# A nanobody on a MerR-type DNA-binding domain

The target is a bacterial protein domain of the helix-turn-helix MerR type, a family of transcription regulators that bind DNA. The binder is a nanobody. Every structure and every outcome described here is computed; none has been measured.

Target sequence: MSQEILYTVPQLSKELAITERTIRFYESKNLIKPKRVGSTRIFNYKDRARLLIILRAKKLGFSLKEIKTYLDLYEVEPSQKIQSKNALKAISHRLFQLEDQKKEINIIIKELKSLKKDIVKTLEHS

Starting binder sequence: DVQLQESGGGLVQAGGSLRLSCAASGSLLAFLEVGWWRQAPGKEREFVARILIFPNKGLADSVKGRFTISIDSAENTLALQMNRLKPEDTAVYYCFALGLRQYWGQGTQVTVSS

A model of the two together, with the target as the first chain:
Amino acid sequence: MSQEILYTVPQLSKELAITERTIRFYESKNLIKPKRVGSTRIFNYKDRARLLIILRAKKLGFSLKEIKTYLDLYEVEPSQKIQSKNALKAISHRLFQLEDQKKEINIIIKELKSLKKDIVKTLEHS
Amino acid sequence: DVQLQESGGGLVQAGGSLRLSCAASGSLLAFLEVGWWRQAPGKEREFVARILIFPNKGLADSVKGRFTISIDSAENTLALQMNRLKPEDTAVYYCFALGLRQYWGQGTQVTVSS
């Protein structure tokens, strides 16, 4: 059976393409809680998964507070039901925001295409 | 529960190519990571390639320039293109996905003859 893979901060920094300072920042915010062996931080696969959740959620536009709430529920709720309800609410809100932004972007793209067409006509007739 | 099923393994001459495919019962894009690991006889399972969703691709140093990893969203499959195969690439290849837990496929044998 597979042995548990353990990671150090430099290994995770290289693998995940983030700075060591970023990893230490998330630890300081209690988003991750690696074990310590002497002065060395040791991460298991669950710690690595928490980092991946943080990175993905930040790219999707969630706040550190929202991320922490989700991660804290992960640790204490065996059924994952409360965690899933929390995630559904946050994702639904974010989707609503993004759909509104998409509508605005589409309007702008349509206006720019119209302006571009007019300018091309002007250049062709001059 | 997520099921992963590899296909495309087999016997190939050194220098040849294979394309592995992994079908998943759930959307591959819903995972944190998807990838490939391999295990040769008498050796530990070792990393080959991964896609971190939002998105970095990673390859083991031993396969860089020879292997390519990709997701086909329309088919919902994870692919590993293996070119210029060497006898050292002989192993059972496992599809891997990381979500709330780790999911592993059954494995597919790749044998590279010299």
């Amino acid at each position: 059976m597979s042995q548990e893979i353990l990671y150090t901060v430099p290994q995770l920094s290289k693998e995940l393409a983030i700075t060591e300072r970023t990893i230490r920042f998330y630890e300081s915010k209690n988003l991750i809680k690696p074990k310590r062996v002497g002065s060395t931080r040791i991460f298991n696969y669950k710690d690595r998964a928490r980092l991946l959740i943080i990175l993905r959620a930040k790219k999707l536009g969630f706040s550190l507070k929202e991320i922490k709430t989700y991660l804290d529920l992960y640790e204490v709720e065996p059924s994952q039901k409360i965690q899933s309800k929390n995630a559904l609410k946050a994702i639904s809100h974010r989707l609503f925001q993004l759909e509104d932004q998409k509508k605005e972007i589409n309007i702008i793209i349509k206006e720019l295409k119209s302006l571009k067409k007019d300018i091309v006509k002007t250049l062709e007739h001059s | 529960d997520v099921q992963l099923q590899e296909s495309g393994g087999g016997l190939v001459q050194a220098g040849g190519s294979l394309r592995l495919s992994c079908a998943a019962s759930g959307s591959l894009l819903a995972f944190l990571e998807v990838g490939w690991w391999r295990q040769a006889p008498g050796k530990e399972r070792e990393f080959v390639a991964r896609i971190l969703i939002f998105p970095n691709k990673g390859l083991a140093d031993s396969v860089k320039g020879r292997f390519t990893i990709s997701i086909d969203s329309a088919e919902n499959t994870l692919a590993l293109q293996m070119n210029r195969l060497k006898p050292e690439d002989t192993a059972v290849y496992y599809c891997f996905a990381l979500g709330l837990r780790q999911y592993w496929g059954q494995g597919t044998q790749v044998t590279v003859s010299s």

Residues are numbered sequentially along each chain. The surface that the binder covers is mostly helical and mixed in character. At its centre the target offers a greasy patch, A49, L52 and I53, bordered by charged residues: E15 on one side, R48, R56 and K59 on the other. Y45 lies near one edge. Further along, Y74 leads into a short loop, P78 and S79, and then to the polar Q80 and Q83.

In the starting model, the binder's L32 (CDR1) sits on the greasy patch, its E33 forms a salt bridge with the target's R48, and its R50 (CDR2) forms another with the target's E15. CDR3 reaches Y45 through Q102, A49 through L98 and Y74 through L100. Each mutant below is compared with the reference, the best design so far.

1. The first mutant carries one change, L100N, in CDR3. In the reference, L100 packs against the target's Y74 and hydrogen-bonds to it through its backbone. Following L100N, this binder is predicted to bind the target more tightly, and it becomes the reference. The N100 side chain now hydrogen-bonds to the backbone of P78 and packs on S79 and Q80, while its own backbone bonds to Q80 and Q83. A polar side chain probably suits this polar stretch better than a greasy one.

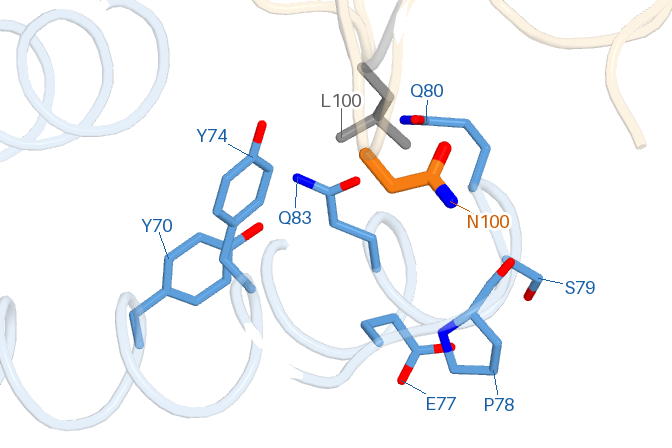
L100N in close-up, with the old side chain in gray, the new one in orange and the target's residues, among them Y74, P78, S79 and Q80, in blue. The close-ups each come from a single predicted structure, whose polar contacts are dashed; some don't hold up in repeat predictions, and the text doesn't count them.

2. This mutant combines L32I in CDR1 with G99S in CDR3. L32 packs on the target's A49 and I53; G99 offers a backbone hydrogen bond to Y74. If the binder takes on L32I and G99S, its engagement with the target will likely be impaired, so the reference stays. I32 still covers the greasy patch and S99 keeps the backbone bond. The neighboring N100, however, turns toward Y74 and gives up P78 and S79, which may account for the loss. The two changes cannot be separated.

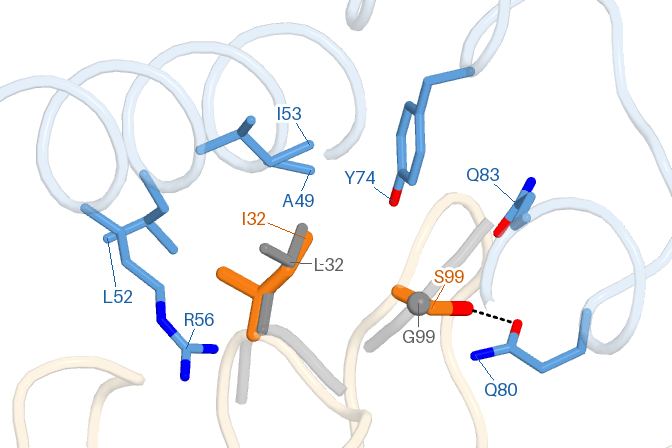
L32I and G99S in close-up, with the target's A49, L52, I53 and Y74 among the residues drawn.

3. Both changes here are in CDR3: N100T and Q102M. N100 makes the contacts with P78, S79, Q80 and Q83 described above, and Q102 packs on the target's Y45. Carrying N100T and Q102M, the complex appears far less stable than the reference in the model, and the pair is dropped. T100 keeps the side-chain bond to the backbone of P78 but no longer packs on S79 and Q80, and M102 still rests on Y45. The thinner contact at S79 and Q80 may contribute, but it hardly explains so large a drop.

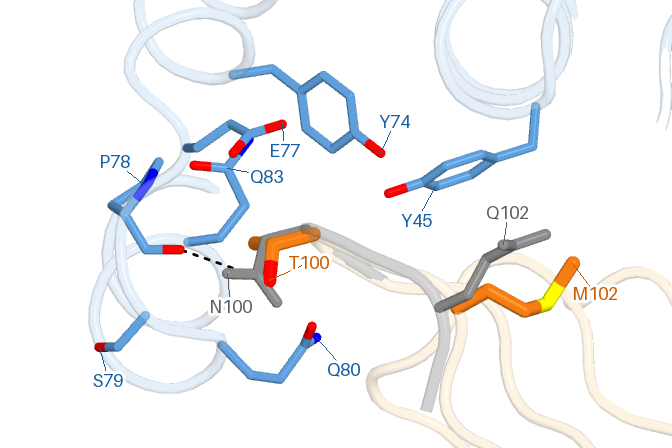
N100T and Q102M in close-up, with the target's Y45, P78, S79 and Q80 among the residues drawn.

4. Two CDR2 residues change together: I53N and P55E. In the reference, the binder's I53 only grazes the target's R56, and P55 has no lasting contact. The binder bearing I53N and P55E outperforms the reference in the predictions and replaces it. N53 hydrogen-bonds through its side chain to the backbone of the target's L52, and also bonds to and packs on R56. E55 forms a salt bridge with K59. Polar and acidic side chains plausibly suit this basic edge, though the gain belongs to the pair.

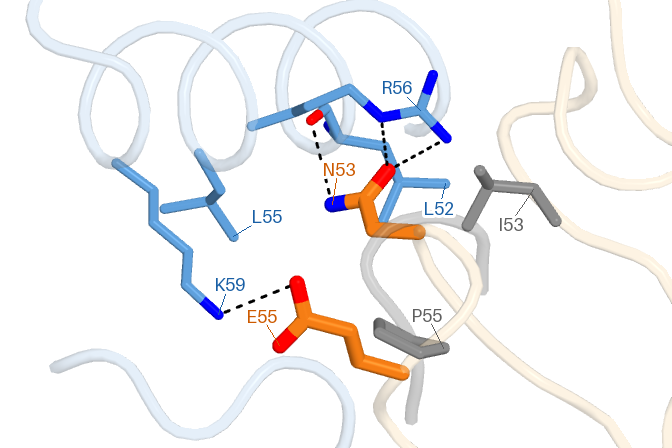
I53N and P55E in close-up, with the target's L52, L55, R56 and K59.

5. The next mutant joins E33S in CDR1 to R101K in CDR3. E33 holds the salt bridge with the target's R48, while R101 only brushes Y45. Following E33S and R101K, this binder is predicted to bind the target much less tightly, and the reference is kept. The model no longer settles on a reliable placement, so there are no new contacts to read. Serine has no charge with which to answer R48, a likely part of the problem, though R101K is not ruled out.

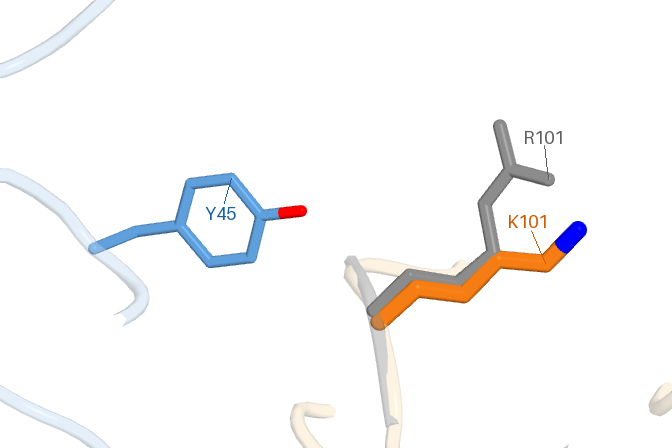
R101K laid onto the earlier design's pose, with the target's Y45.

6. R50K in CDR2 is paired here with R101S in CDR3. R50 forms the salt bridge with the target's E15 while lying close to the like-charged R48; R101 brushes Y45. If the binder takes on R50K and R101S, its engagement with the target will likely be preserved, neither clearly better nor worse, and the reference is unchanged. K50 keeps both the salt bridge and the awkward neighbor, and S101 touches Y45 as lightly as before. Lysine carries the same charge as arginine, which fits the result.

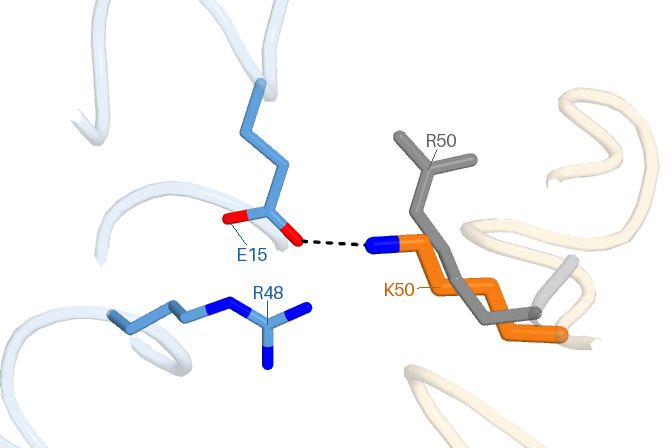
R50K in close-up, with the target's E15 and R48.

7. R50K returns, now with K57T, also in CDR2. R50 has the contacts just described, and K57 has no steady contact with the target. Carrying R50K and K57T, the complex appears about as stable as the reference in the model, which remains in place. The salt bridge to E15 persists and T57 is as detached as K57 was. N100 loses some contact with Q80 and Q83, without visible cost. Keeping the positive charge at 50 again seems to be enough.

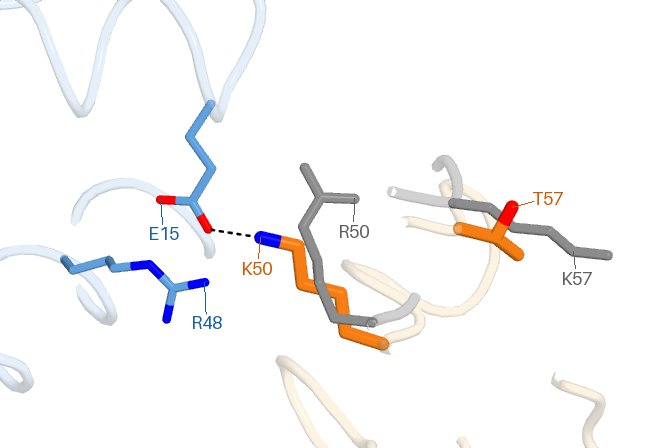
R50K, from the mutant that also carries K57T, with the target's E15 and R48.

8. This mutant pairs F31H in CDR1 with G99I in CDR3. F31 packs on the target's Q80 and hydrogen-bonds to R56 through its backbone; G99 makes its backbone bond to Y74. The binder bearing F31H and G99I underperforms the reference in the predictions and is not carried forward. H31 is left with a faint touch on R56, while I99 retains its bond. Nearby, the binder's D1 and V2 let go of Q80, and N100 no longer packs on S79. The weaker contact around Q80 and R56 may explain the loss, but either change could be behind it.

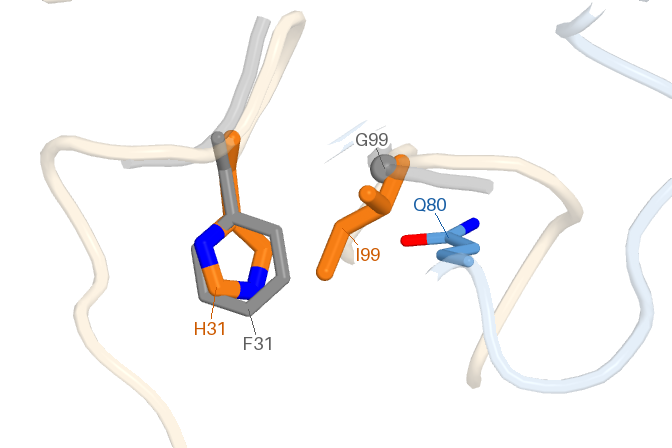
F31H and G99I in close-up, with the target's Q80.

9. Here L29K in CDR1 accompanies R101N in CDR3. L29 lies at the margin, just reaching the target's R56, and R101 just reaches Y45. Following L29K and R101N, this binder is predicted to bind the target about as tightly as the reference, which stands. K29 is no closer to R56 than L29 was. N101 gains a hydrogen bond to Y45, yet the prediction barely registers it. Both positions are probably too peripheral to matter much here.

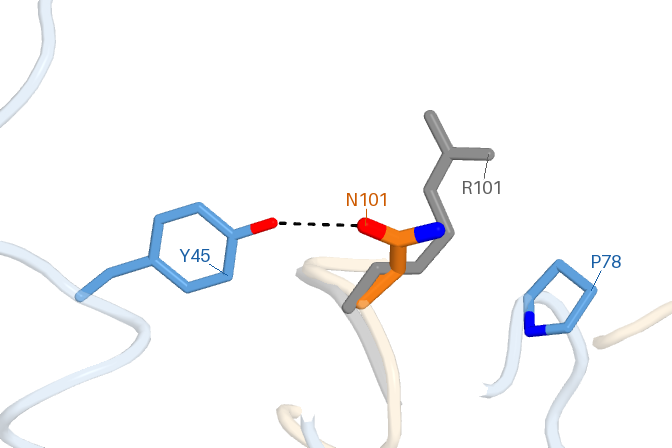
R101N in close-up, with the target's Y45 and P78.

10. E33Q in CDR1 is combined with L98F in CDR3. E33 pairs with the target's R48, and L98 packs on Y45 and A49. If the binder takes on E33Q and L98F, its engagement with the target will likely be severely impaired, and the reference holds. No dependable placement emerges, so the new contacts are unknown. Glutamine is close to glutamate in size but lacks its charge, so the lost salt bridge is a reasonable suspect. The bulkier F98 may also share the blame.

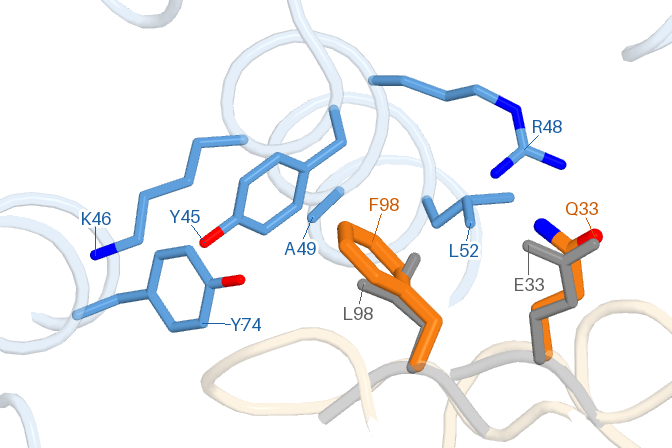
E33Q and L98F laid onto the earlier design's pose, with the target's Y45, R48 and A49 among the residues drawn.

11. L32N in CDR1 comes with R50G in CDR2. L32 packs on the target's A49, L52 and I53, and R50 holds E15. Carrying L32N and R50G, the complex appears far less stable than the reference in the model, and neither change is kept. Once more the model gives no trustworthy placement. The pair puts a polar group against a greasy patch and removes the charge facing E15; either could do harm, and their shares cannot be told apart.

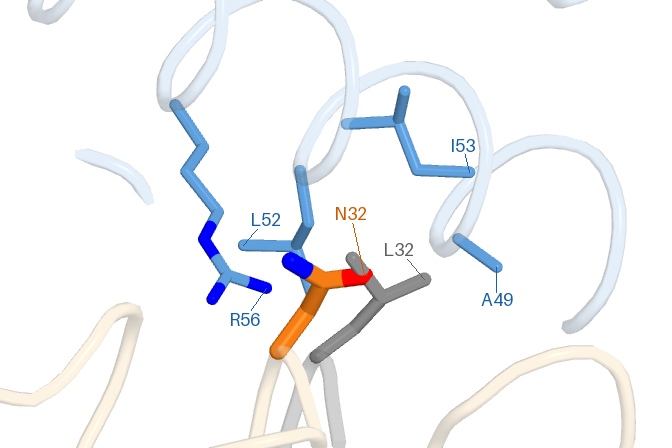
L32N in close-up, with the target's A49, L52, I53 and R56.

12. This mutant changes N53L in CDR2 and N100G in CDR3. N53 bonds to the backbone of the target's L52 and to R56; N100 bonds to the backbone of P78 and Q80 and packs on S79, Q80 and Q83. The binder bearing N53L and N100G underperforms the reference in the predictions, so the reference stays. L53 merely skims R56, G100 keeps only a backbone bond to Q80, and E55 loses its salt bridge with K59. Neither new side chain can hydrogen-bond, which likely costs contact at both sites.

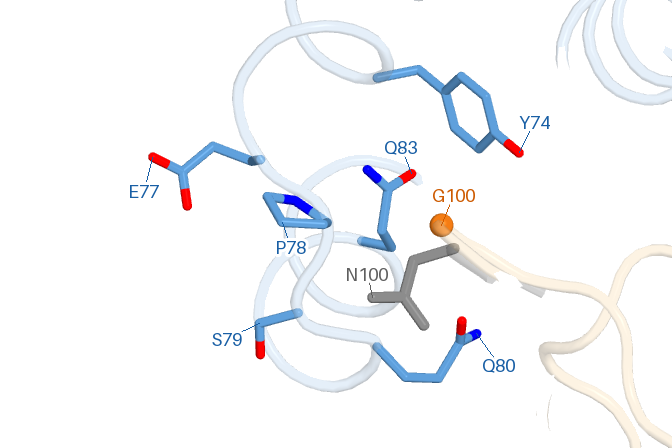
N100G in close-up, with the target's Y74, P78, S79, Q80 and Q83 among the residues drawn.

13. F31Q in CDR1 is joined by F54L in CDR2. F31 bonds to the target's R56 through its backbone and packs on Q80; F54 packs on R56. Following F31Q and F54L, this binder is predicted to bind the target about as tightly as the reference, which is retained. Q31 keeps the backbone bond, L54 hardly meets R56, and the binder's N56 gains a side-chain bond to the backbone of E15. Contacts with Q80 from D1 and V2 disappear. That gain may offset the losses, though the contacts do not settle it.

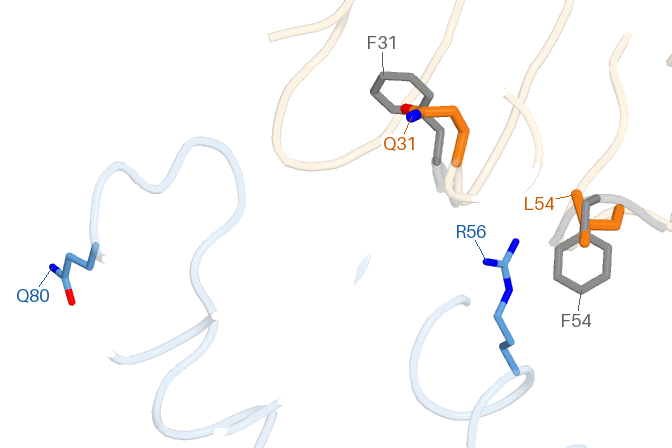
F31Q and F54L in close-up, with the target's R56 and Q80.

14. Two changes seen before in other pairings now meet in CDR2: R50K and F54L. R50 forms the salt bridge with the target's E15, and F54 packs on R56. If the binder takes on R50K and F54L, its engagement with the target will likely be enhanced, and this mutant becomes the reference. K50 keeps the salt bridge and also packs on E15, while L54 has little contact with R56. The closer fit of K50 on E15 may help, but N100 loses some contact with Q80 and Q83, and the contacts do not fully explain the gain.

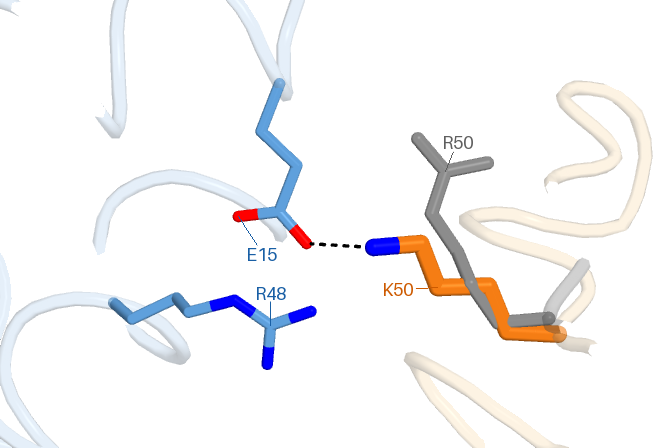
R50K, from the mutant that also carries F54L, with the target's E15 and R48.

15. A single change, L29F, is made in CDR1. L29 has only a marginal touch on the target's R56. Carrying L29F, the complex appears less stable than the reference in the model, and the change is set aside. F29 gains a backbone hydrogen bond to R56, but D1 and V2 both lose their hold on Q80. The larger aromatic ring may disturb this edge of the binder, although the contacts alone do not prove it.

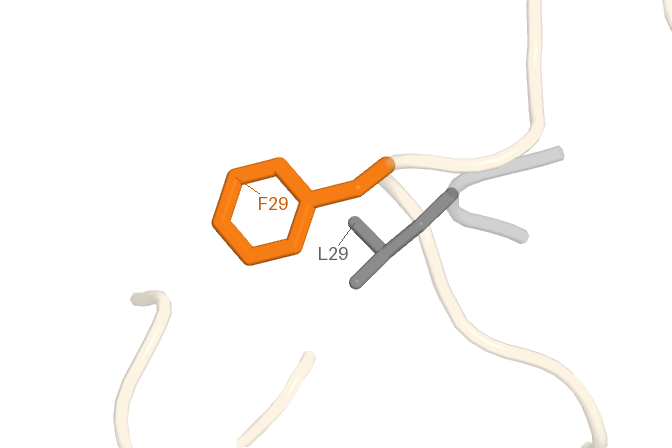
L29F in close-up, with no target residue near enough to be drawn.

16. Another single change, L32K, falls at the center of CDR1's contact. L32 packs on the target's A49, L52 and I53. The binder bearing L32K falls far behind the reference in the predictions, and the reference is kept. K32 still lies against L52 and I53 but leaves A49, and D1 and V2 again lose Q80. A positive charge is probably a poor match for this greasy patch.

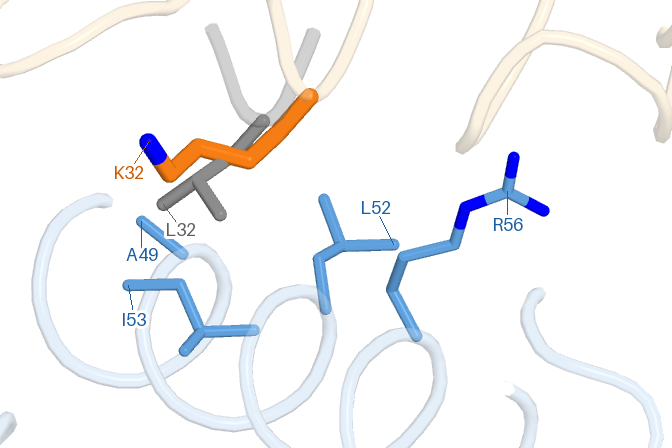
L32K in close-up, with the target's A49, L52, I53 and R56.

17. The last mutant pairs L52Q in CDR2 with G99A in CDR3. The binder's L52 packs on the target's E15 and L52; G99 makes its backbone bond to Y74. Following L52Q and G99A, this binder is predicted to bind the target less tightly, and the reference remains. Q52 gains a hydrogen bond to E15 and still touches the target's L52, and A99 keeps its backbone bond. D1 and V2 lose Q80, however, and E33 comes near the like-charged E15. Trading a greasy side chain for a polar one may weaken the fit against the target's L52, but G99A could also contribute.

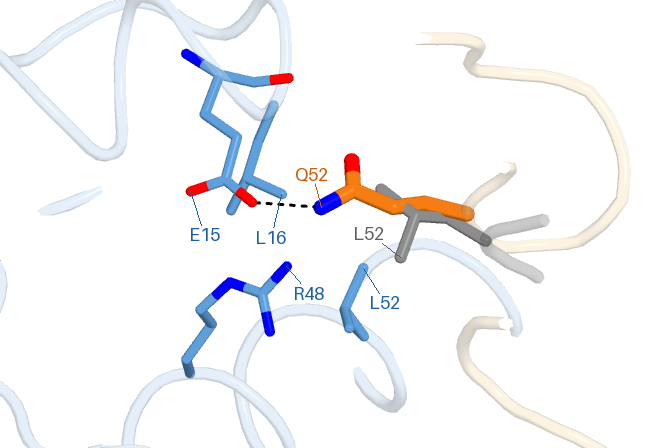
L52Q in close-up, with the target's E15, L16, R48 and L52.

The best design overall is therefore the mutant that brought in R50K and F54L, on top of L100N, I53N and P55E. It is predicted to be far better than the starting binder, with a modelled interface of moderate confidence.

Final binder sequence: DVQLQESGGGLVQAGGSLRLSCAASGSLLAFLEVGWWRQAPGKEREFVAKILNLENKGLADSVKGRFTISIDSAENTLALQMNRLKPEDTAVYYCFALGNRQYWGQGTQVTVSS

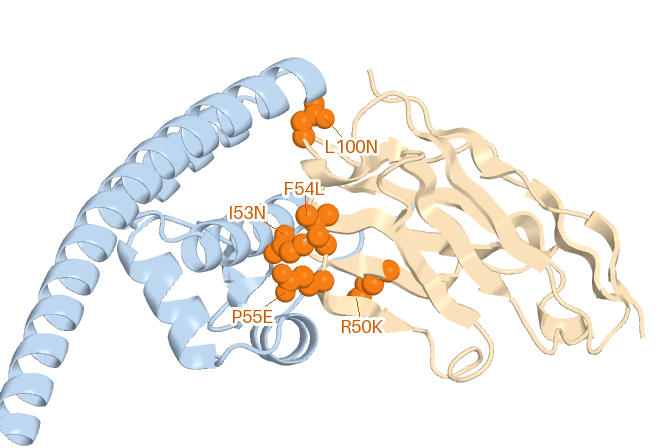
The whole final complex, with the target in pale blue, the binder in pale orange and the side chains that differ from the start as orange spheres.

What does this target want from a binder? The predictions favor a greasy side chain at position 32, over A49, L52 and I53. Lysine there fares far worse on its own, and the mutants with asparagine or isoleucine also lose, though each carries a second change. They favor an acid at 33, facing R48: both mutants without that charge fall far behind, again in company. At 50 they favor a positive charge facing E15. Lysine serves as well as arginine in two pairings and better alongside F54L, while the mutant with glycine does badly.

Along the basic edge, asparagine at 53 and glutamate at 55 are favored as a pair, to meet R56 and K59. At 100, asparagine suits the polar stretch from P78 to Q80; leucine is predicted to be weaker, and the mutants with threonine or glycine lose ground in pairs.

Other lessons are more tentative. Leucine at 52 and glycine at 99 look worth keeping, since the mutants that alter them all fare worse, but no trial isolates either. Position 101 accepts serine or asparagine, and 29 accepts lysine but not phenylalanine. What the predictions advise against most clearly is placing a charge on the greasy patch; leaving R48 or E15 without an opposite charge also looks risky.